The target is a DNA N-6-adenine-methyltransferase, possibly one domain of it: MSQDYLYESTTPVNIRDLWQTPRSIFNYMKYELGYNFTLDAAASNLNHLCSHYFTVNDNSLEQDWSSSININEESVWLNPPYSDIRPWIEKAHEESTKGVTTVMLVPADTSVGWFNRALELNVSEVMFVVGGRISFVRADTQVPVNGNNKGSMFLIFSPNEEPTKFTTVNRDVMINLGSDE
The binder we start from is a 70-residue minibinder: MEELIREALEELLQQARRIASLSPEEAKEEIRDFIHEFFRQRGGLGSAEIRELYRRLYPEFLARVREEAQ

Modelled complex:
């Protein structure tokens, strides 16, 4: 633990930025649920799922997402840095008031301030990933990452006024249906 | 609303054999794009409503296309 912990703790934050959502999870949201993702709002050159993406240097929180997509046909994918999720909650809500739909993948931790804030902002849907944890991969190697000790959920911000909807999705169903072949 | 769902099903099914000839990924994209375009063209529906209709239609369309590919 101490040497593994020291190695992991001395690993630059940018290595954890290489944790990529498996393509099957992304494809499930894209095809089975119908989100046409064209912007990856919190990405890097080594870790992006869309051809259009913002990196740290682009300062996504200061960009106008609604002008970067066709809000009538396209949606935003967001896997934010987990060290500071709250600004991304505020931003996704702000963009939803401009017509942007954002699918945000976050830890399933309901006792933290940013989750309470998402509820205060009337997030459109909270979709819990049940039946297992998402096995993230390293974007550069595509090797599964050990040590994901957190469940996941999607927060969906969209331009609707209905009360927050709470749903679930089975991890294995996503993997099975999100696989191309 | 139910009438629109029936129309969408009828219109997609007319193209099921063509879509079945595509690769699996291309077929999924065609079905997704068809559903969104069909409801977008008719107007009067918000994104949340189209999403709910999509979730009802996509599995049926995919299953039919895969059946035609057999």
Every structure here is a computed model, and the labels "better" and "worse" come from computed predictions of the interface, not from measured affinities.

Our first mutant carries p.Arg51Glu, on the binder's helix 3. It is predicted to impair binding, and severely. In the starting design, Arg51 lies against the target's Tyr35, in the loop just after a target helix. With Glu51 the model no longer settles on a placement it trusts, so there are no new contacts to read. The swap replaces a long positive side chain with a shorter negative one, and my inference is that this patch tolerates that poorly. The single lost contact doesn't explain why the whole placement goes. The starting design stays the baseline.

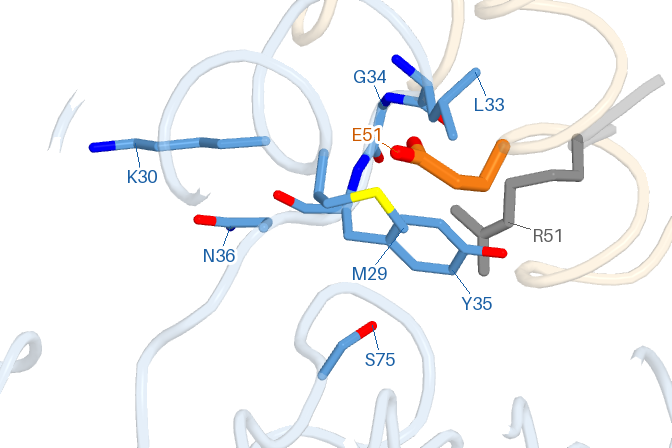
Close-up of p.Arg51Glu, with the new side chain in orange laid onto the earlier design's pose, the old one in gray, and target residues including Leu33, Gly34 and Tyr35 in blue. The close-ups each come from a single predicted structure, whose polar contacts are dashed; the text goes by what most predictions agree on, which may be fewer bonds.

Next comes p.Arg32Leu, on the binder's helix 2. This mutant ranks far better than the baseline. Arg32 rests on the target's Gly34 and Asn36, but its positive charge sits close to another positive charge, the target's Lys30. Leu32 touches Lys30, Tyr31 and Asn36 instead. A plausible reason is that an uncharged, greasy side chain removes the repulsion and can lie along its neighbours. Over on helix 3, the binder's Arg55 also gains hydrogen bonds to Tyr35 and to the backbone of Leu33, and Arg51 now reaches Gly34. Leu32 is carried forward into the new baseline.

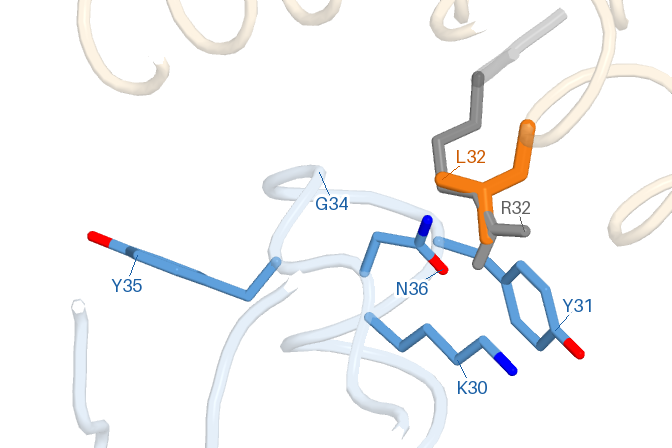
Close-up of p.Arg32Leu, with the target's Lys30, Tyr31, Gly34, Tyr35 and Asn36.

Now two mutations arrive together, both on helix 2: p.Glu29Asp and p.Glu37Arg. The pair is predicted to be advantageous, by a plain margin. At position 29 little changes: Asp29, like Glu29 before it, pairs its negative charge with the target's Lys30, hydrogen-bonds to Tyr31 and lies against that ring. At position 37, a glutamate close to the target's like-charged Glu73 becomes an arginine that only grazes it. Relief of that repulsion may contribute, but the two changes can't be separated here. Nearby, the binder's Asp33 gains a hydrogen bond to Asn36 and Arg40 now rests on Asn72, while Arg55 loses its bond to Tyr35. Both mutations are kept, so the baseline now has Asp29, Leu32 and Arg37.

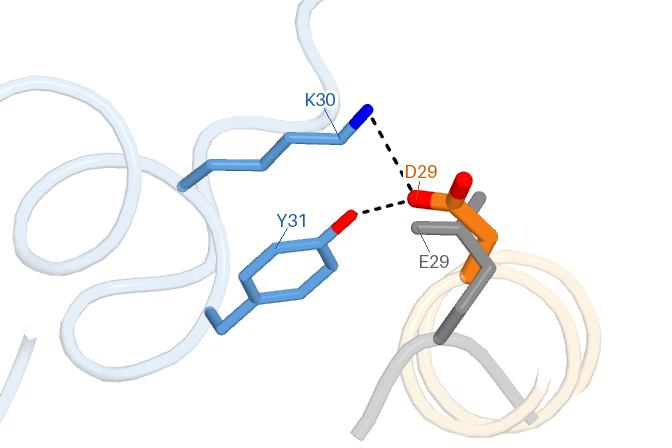
Close-up of p.Glu29Asp, with the target's Lys30 and Tyr31.

We turn to p.Lys28Ser, near the start of the same face of helix 2. The mutant is a poorer predicted binder than the baseline. Lys28 does two jobs there: it lies against the target's Tyr31 and forms a salt bridge with Asp180, in a target loop. Ser28 still touches Tyr31, but the salt bridge is gone. Serine is short and uncharged, so it probably can't replace that charge pairing. The binder's Tyr58 also loses its contact with Tyr31. Lys28 stays.

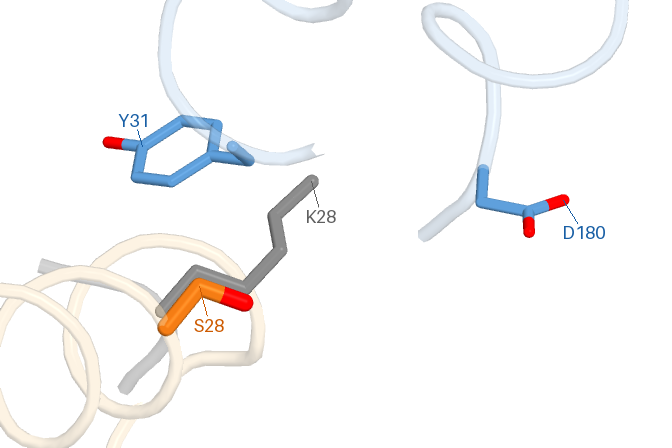
Close-up of p.Lys28Ser, with the target's Tyr31 and Asp180.

What about p.Leu32Arg, which puts the original residue back at position 32 in the improved background? Predicted binding gets worse. Leu32 in the baseline touches Lys30, Tyr31, Gly34 and Asn36 of the target. Arg32 keeps only Gly34 and Asn36, and once more brings a positive charge close to Lys30. That repulsion is the likely cost, in keeping with the earlier change in the other direction. The neighbours suffer too: Asp29 loses its salt bridge with Lys30, and Asp33 its hydrogen bond to Asn36. A new hydrogen bond from Arg51 to Tyr35 doesn't make up the difference. The baseline is unchanged.

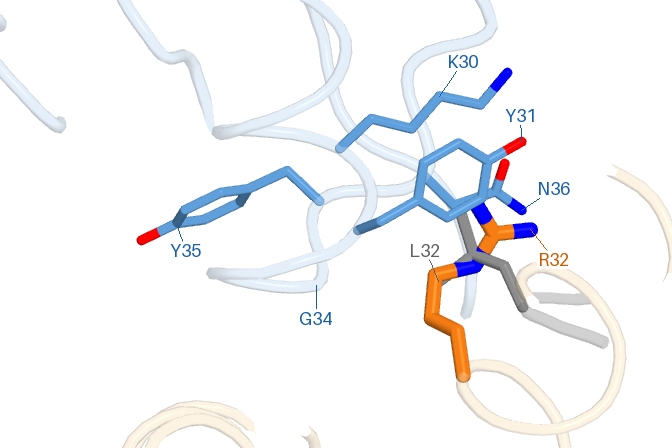
Close-up of p.Leu32Arg, with the target's Lys30, Tyr31, Gly34, Tyr35 and Asn36.

Back at position 28, the mutation is p.Lys28Phe. This one is predicted to be strongly damaging. Phe28 actually touches more of the target than Lys28 does, reaching Lys30, Tyr31, Gly34 and Asn36. Yet the salt bridge with Asp180 disappears, the whole binder shifts on the target, and Asp29 loses both its salt bridge with Lys30 and its hydrogen bond to Tyr31. The inference is that a bulky aromatic ring, with no charge to offer Asp180, can't fit here without disturbing its surroundings. A longer list of contacts for one residue is no guarantee of a better interface. Lys28 remains in the baseline.

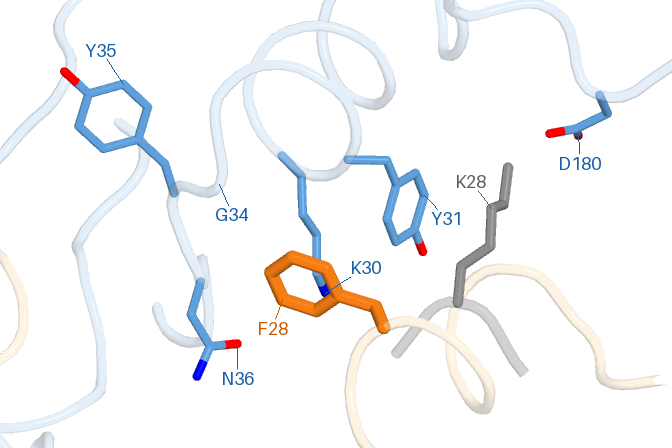
Close-up of p.Lys28Phe, with target residues including Lys30, Tyr31, Asn36 and Asp180.

Further along helix 2 we try p.Arg37Tyr. The mutant ranks worse. Arg37 only grazes the target's Glu73, whereas Tyr37 lies more firmly against it, so contact alone would suggest the opposite result. One possible reason is charge: arginine is positive near a negative glutamate, and tyrosine is neutral. The contacts themselves leave the result largely unexplained. Arg37 is retained.

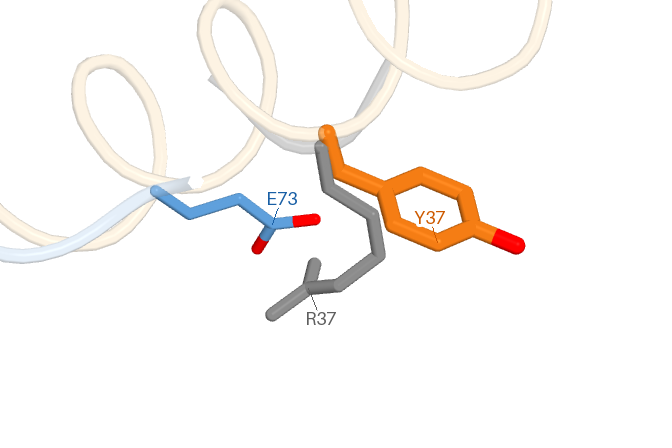
Close-up of p.Arg37Tyr, with the target's Glu73.

The next mutant combines p.Glu25Ile, at the beginning of the helix 2 contact surface, with p.Tyr58Val on helix 3. Together they are predicted to impair binding. Glu25 pairs with the target's Arg23 and lies against Tyr31; Ile25 keeps Tyr31 but, having no charge, can't keep the salt bridge. Tyr58 also rests on Tyr31, and the smaller Val58 has no lasting contact with the target. Either loss could matter, and this mutant can't say which weighs more. Neither mutation is adopted.

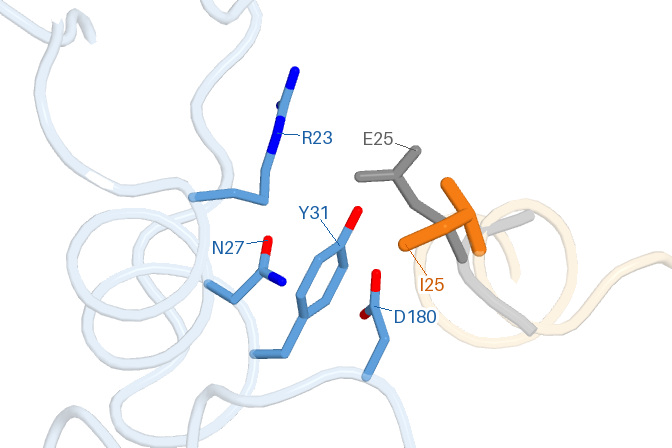
Close-up of p.Glu25Ile, with the target's Arg23, Asn27, Tyr31 and Asp180.

Two helix 2 residues change in the following mutant: p.Asp33Thr and p.His36Ser. The outcome is a far worse predicted binder. Asp33 hydrogen-bonds to the target's Asn36, while the side chain of His36 hydrogen-bonds to the backbone of Gly34 and also touches Glu73. In the mutant neither Thr33 nor Ser36 holds on to the target, and the binder moves to a different pose. Arg51 and Arg55 on helix 3 lose contacts as well. Both new side chains are smaller, which may leave them short of their old partners, but the separate contributions stay unknown. The baseline keeps Asp33 and His36.

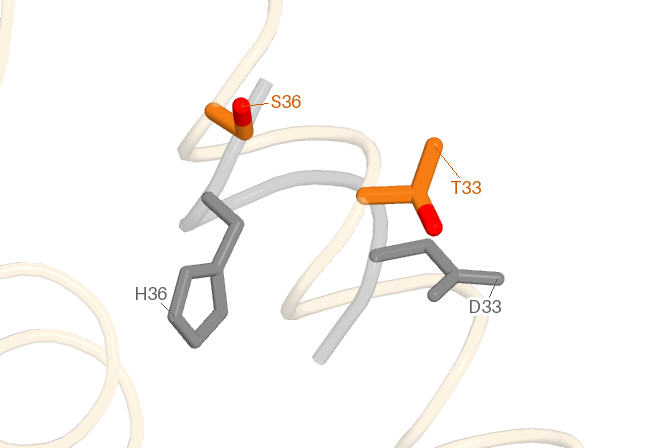
Close-up of p.Asp33Thr and p.His36Ser, with the old binder laid onto the new pose and no target residue near enough to be drawn.

Helix 3 again, with p.Arg51Asn. This mutant ranks far worse than the baseline. Arg51 now lies against both Gly34 and Tyr35 of the target, and with Asn51 the model again finds no placement it can stand behind. Asparagine is polar but shorter and uncharged. So a negative charge isn't needed to cause the trouble; losing arginine's length and positive charge seems to be enough. Arg51 stays.

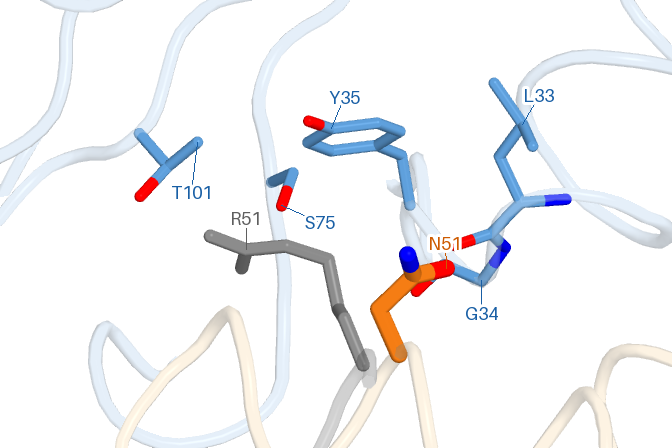
Close-up of p.Arg51Asn, laid onto the earlier design's pose, with target residues including Leu33, Gly34 and Tyr35.

A gentler change follows: p.Glu25Asp. It is predicted to be tolerated, ranking about level with the baseline. The contacts do change. Glu25 has its salt bridge with Arg23 and its contact with Tyr31, whereas the shorter Asp25 has neither and sits close to the target's Asp180, which is also negative. That looks unfavourable on paper, so the contacts don't explain the even result; perhaps this edge position carries little weight. With no gain to show, the mutation isn't carried forward.

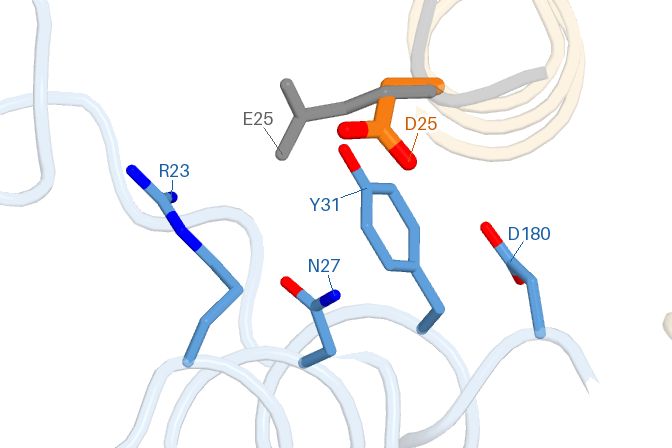
Close-up of p.Glu25Asp, with the target's Arg23, Asn27, Tyr31 and Asp180.

Positions 25 and 51 now change together, as p.Glu25Arg and p.Arg51Phe. Predicted binding is far worse, and once more no trustworthy placement emerges. Arg25 would put a positive charge where Glu25 pairs with the positive Arg23, and Phe51 gives up arginine's charge for an aromatic ring. The pair can't be split from this mutant alone. Still, position 51 has already given the same collapse when changed by itself, so it is the stronger suspect. The baseline stands.

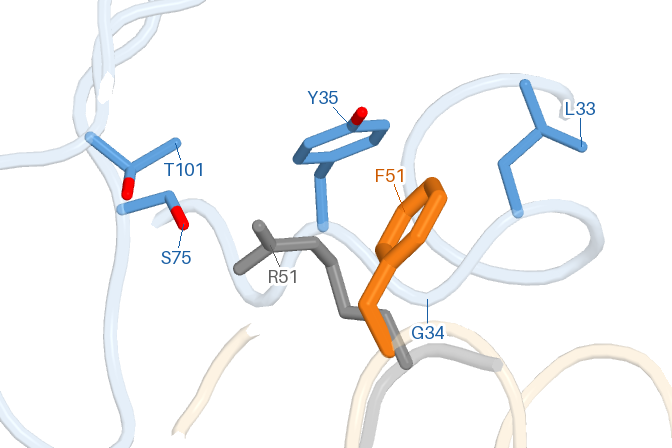
Close-up of p.Arg51Phe, laid onto the earlier design's pose, with target residues including Leu33, Gly34 and Tyr35.

Next is another helix 2 pair, p.Asp29Leu with p.Arg40Gly. The double mutant ranks worse. Leu29 still lies against Tyr31, but it can't form the salt bridge with Lys30 or the hydrogen bond to Tyr31 that Asp29 provides. Arg40 pairs with Glu73 and rests on Asn72; Gly40, with no side chain, only brushes Asn72. Lost polar and charged partners are a reasonable explanation at both sites, without a way to divide the blame. Asp29 and Arg40 remain.

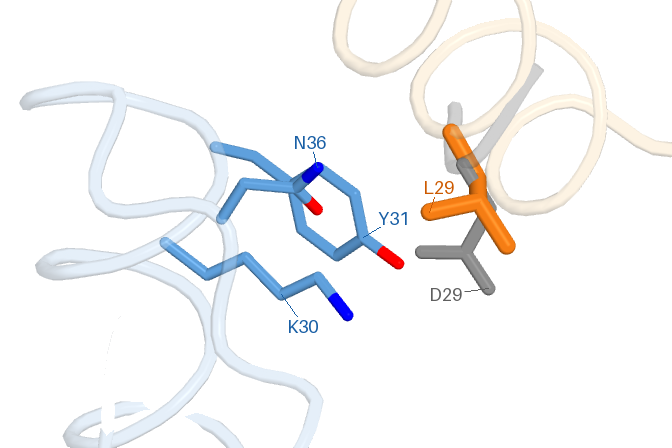
Close-up of p.Asp29Leu, with the target's Lys30, Tyr31 and Asn36.

We return to position 32 with p.Leu32Ala. The mutant is a poorer predicted binder. Alanine is greasy too, but small: it just reaches Tyr31, where Leu32 covers Lys30, Tyr31, Gly34 and Asn36. Size is the likely issue. Asp29 and Asp33 lose their bonds to Lys30 and Asn36, and new hydrogen bonds from Lys28 and Arg40 to the target's backbone don't compensate. Leu32 holds its place.

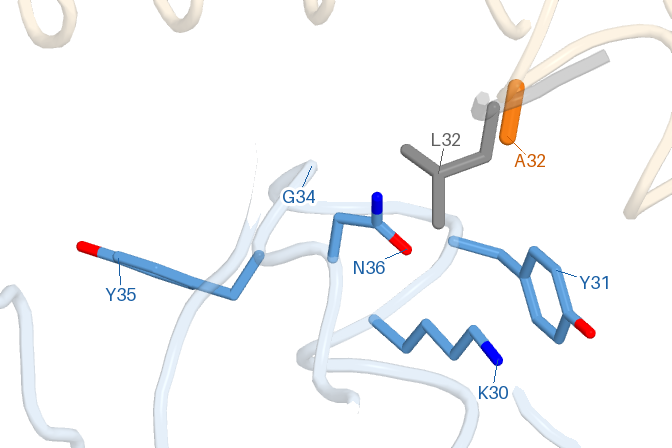
Close-up of p.Leu32Ala, with the target's Lys30, Tyr31, Gly34, Tyr35 and Asn36.

The next mutant pairs p.Glu25Ala with p.Arg51Ala. It is predicted to be severely damaging, again without a placement the model trusts. Both side chains are cut back to a small, uncharged stub, removing what Glu25 offers Arg23 and what Arg51 offers Gly34 and Tyr35. The effects are combined, though the single changes at position 51 make that site the likelier cause. Neither mutation is kept.

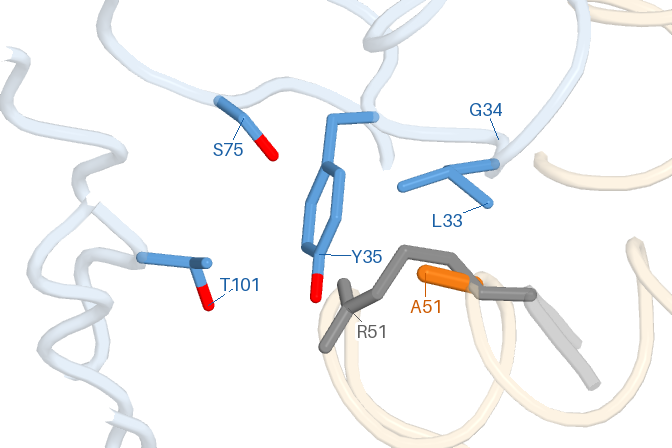
Close-up of p.Arg51Ala, laid onto the earlier design's pose, with target residues including Leu33, Gly34 and Tyr35.

That was the last mutant, and the overall best is the baseline with Asp29, Leu32 and Arg37, predicted to be a far better binder than the starting design: MEELIREALEELLQQARRIASLSPEEAKDEILDFIHRFFRQRGGLGSAEIRELYRRLYPEFLARVREEAQ

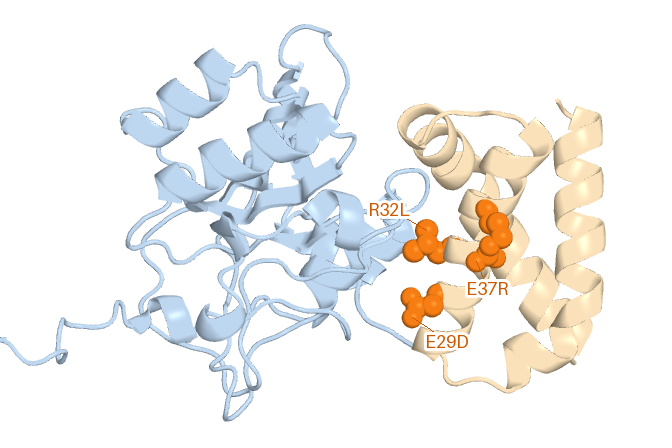
The whole final complex, with the target in pale blue, the binder in pale orange, and the side chains that differ from the start as orange spheres.

So what does this target want from a binder? The predictions favor two helices gripping the stretch from Lys30 to Asn36. On helix 2, position 32 favors a mid-sized greasy side chain: leucine outranks both arginine and alanine. Position 28 favors lysine, which can meet Tyr31 and Asp180 together; serine and phenylalanine both do worse. Position 29 suits a negative residue facing Lys30, and Arg40 suits Glu73, though their losses were only seen jointly. The same doubt covers Asp33 and His36. At position 37, arginine is preferred to tyrosine, while its advantage over glutamate was never isolated.

On helix 3, arginine at position 51 looks essential to the model: every mutant that lacks it fails badly, two of them through that change alone. Tyr54 and Arg55 hold the backbone of Tyr31 and Leu33 through their side chains, but neither was varied. Tyr58 changed only alongside position 25, where aspartate is tolerated.

What to avoid, then, is positive charge beside Lys30, negative charge beside Glu73, and the assumption that more contacts always mean a better predicted binder.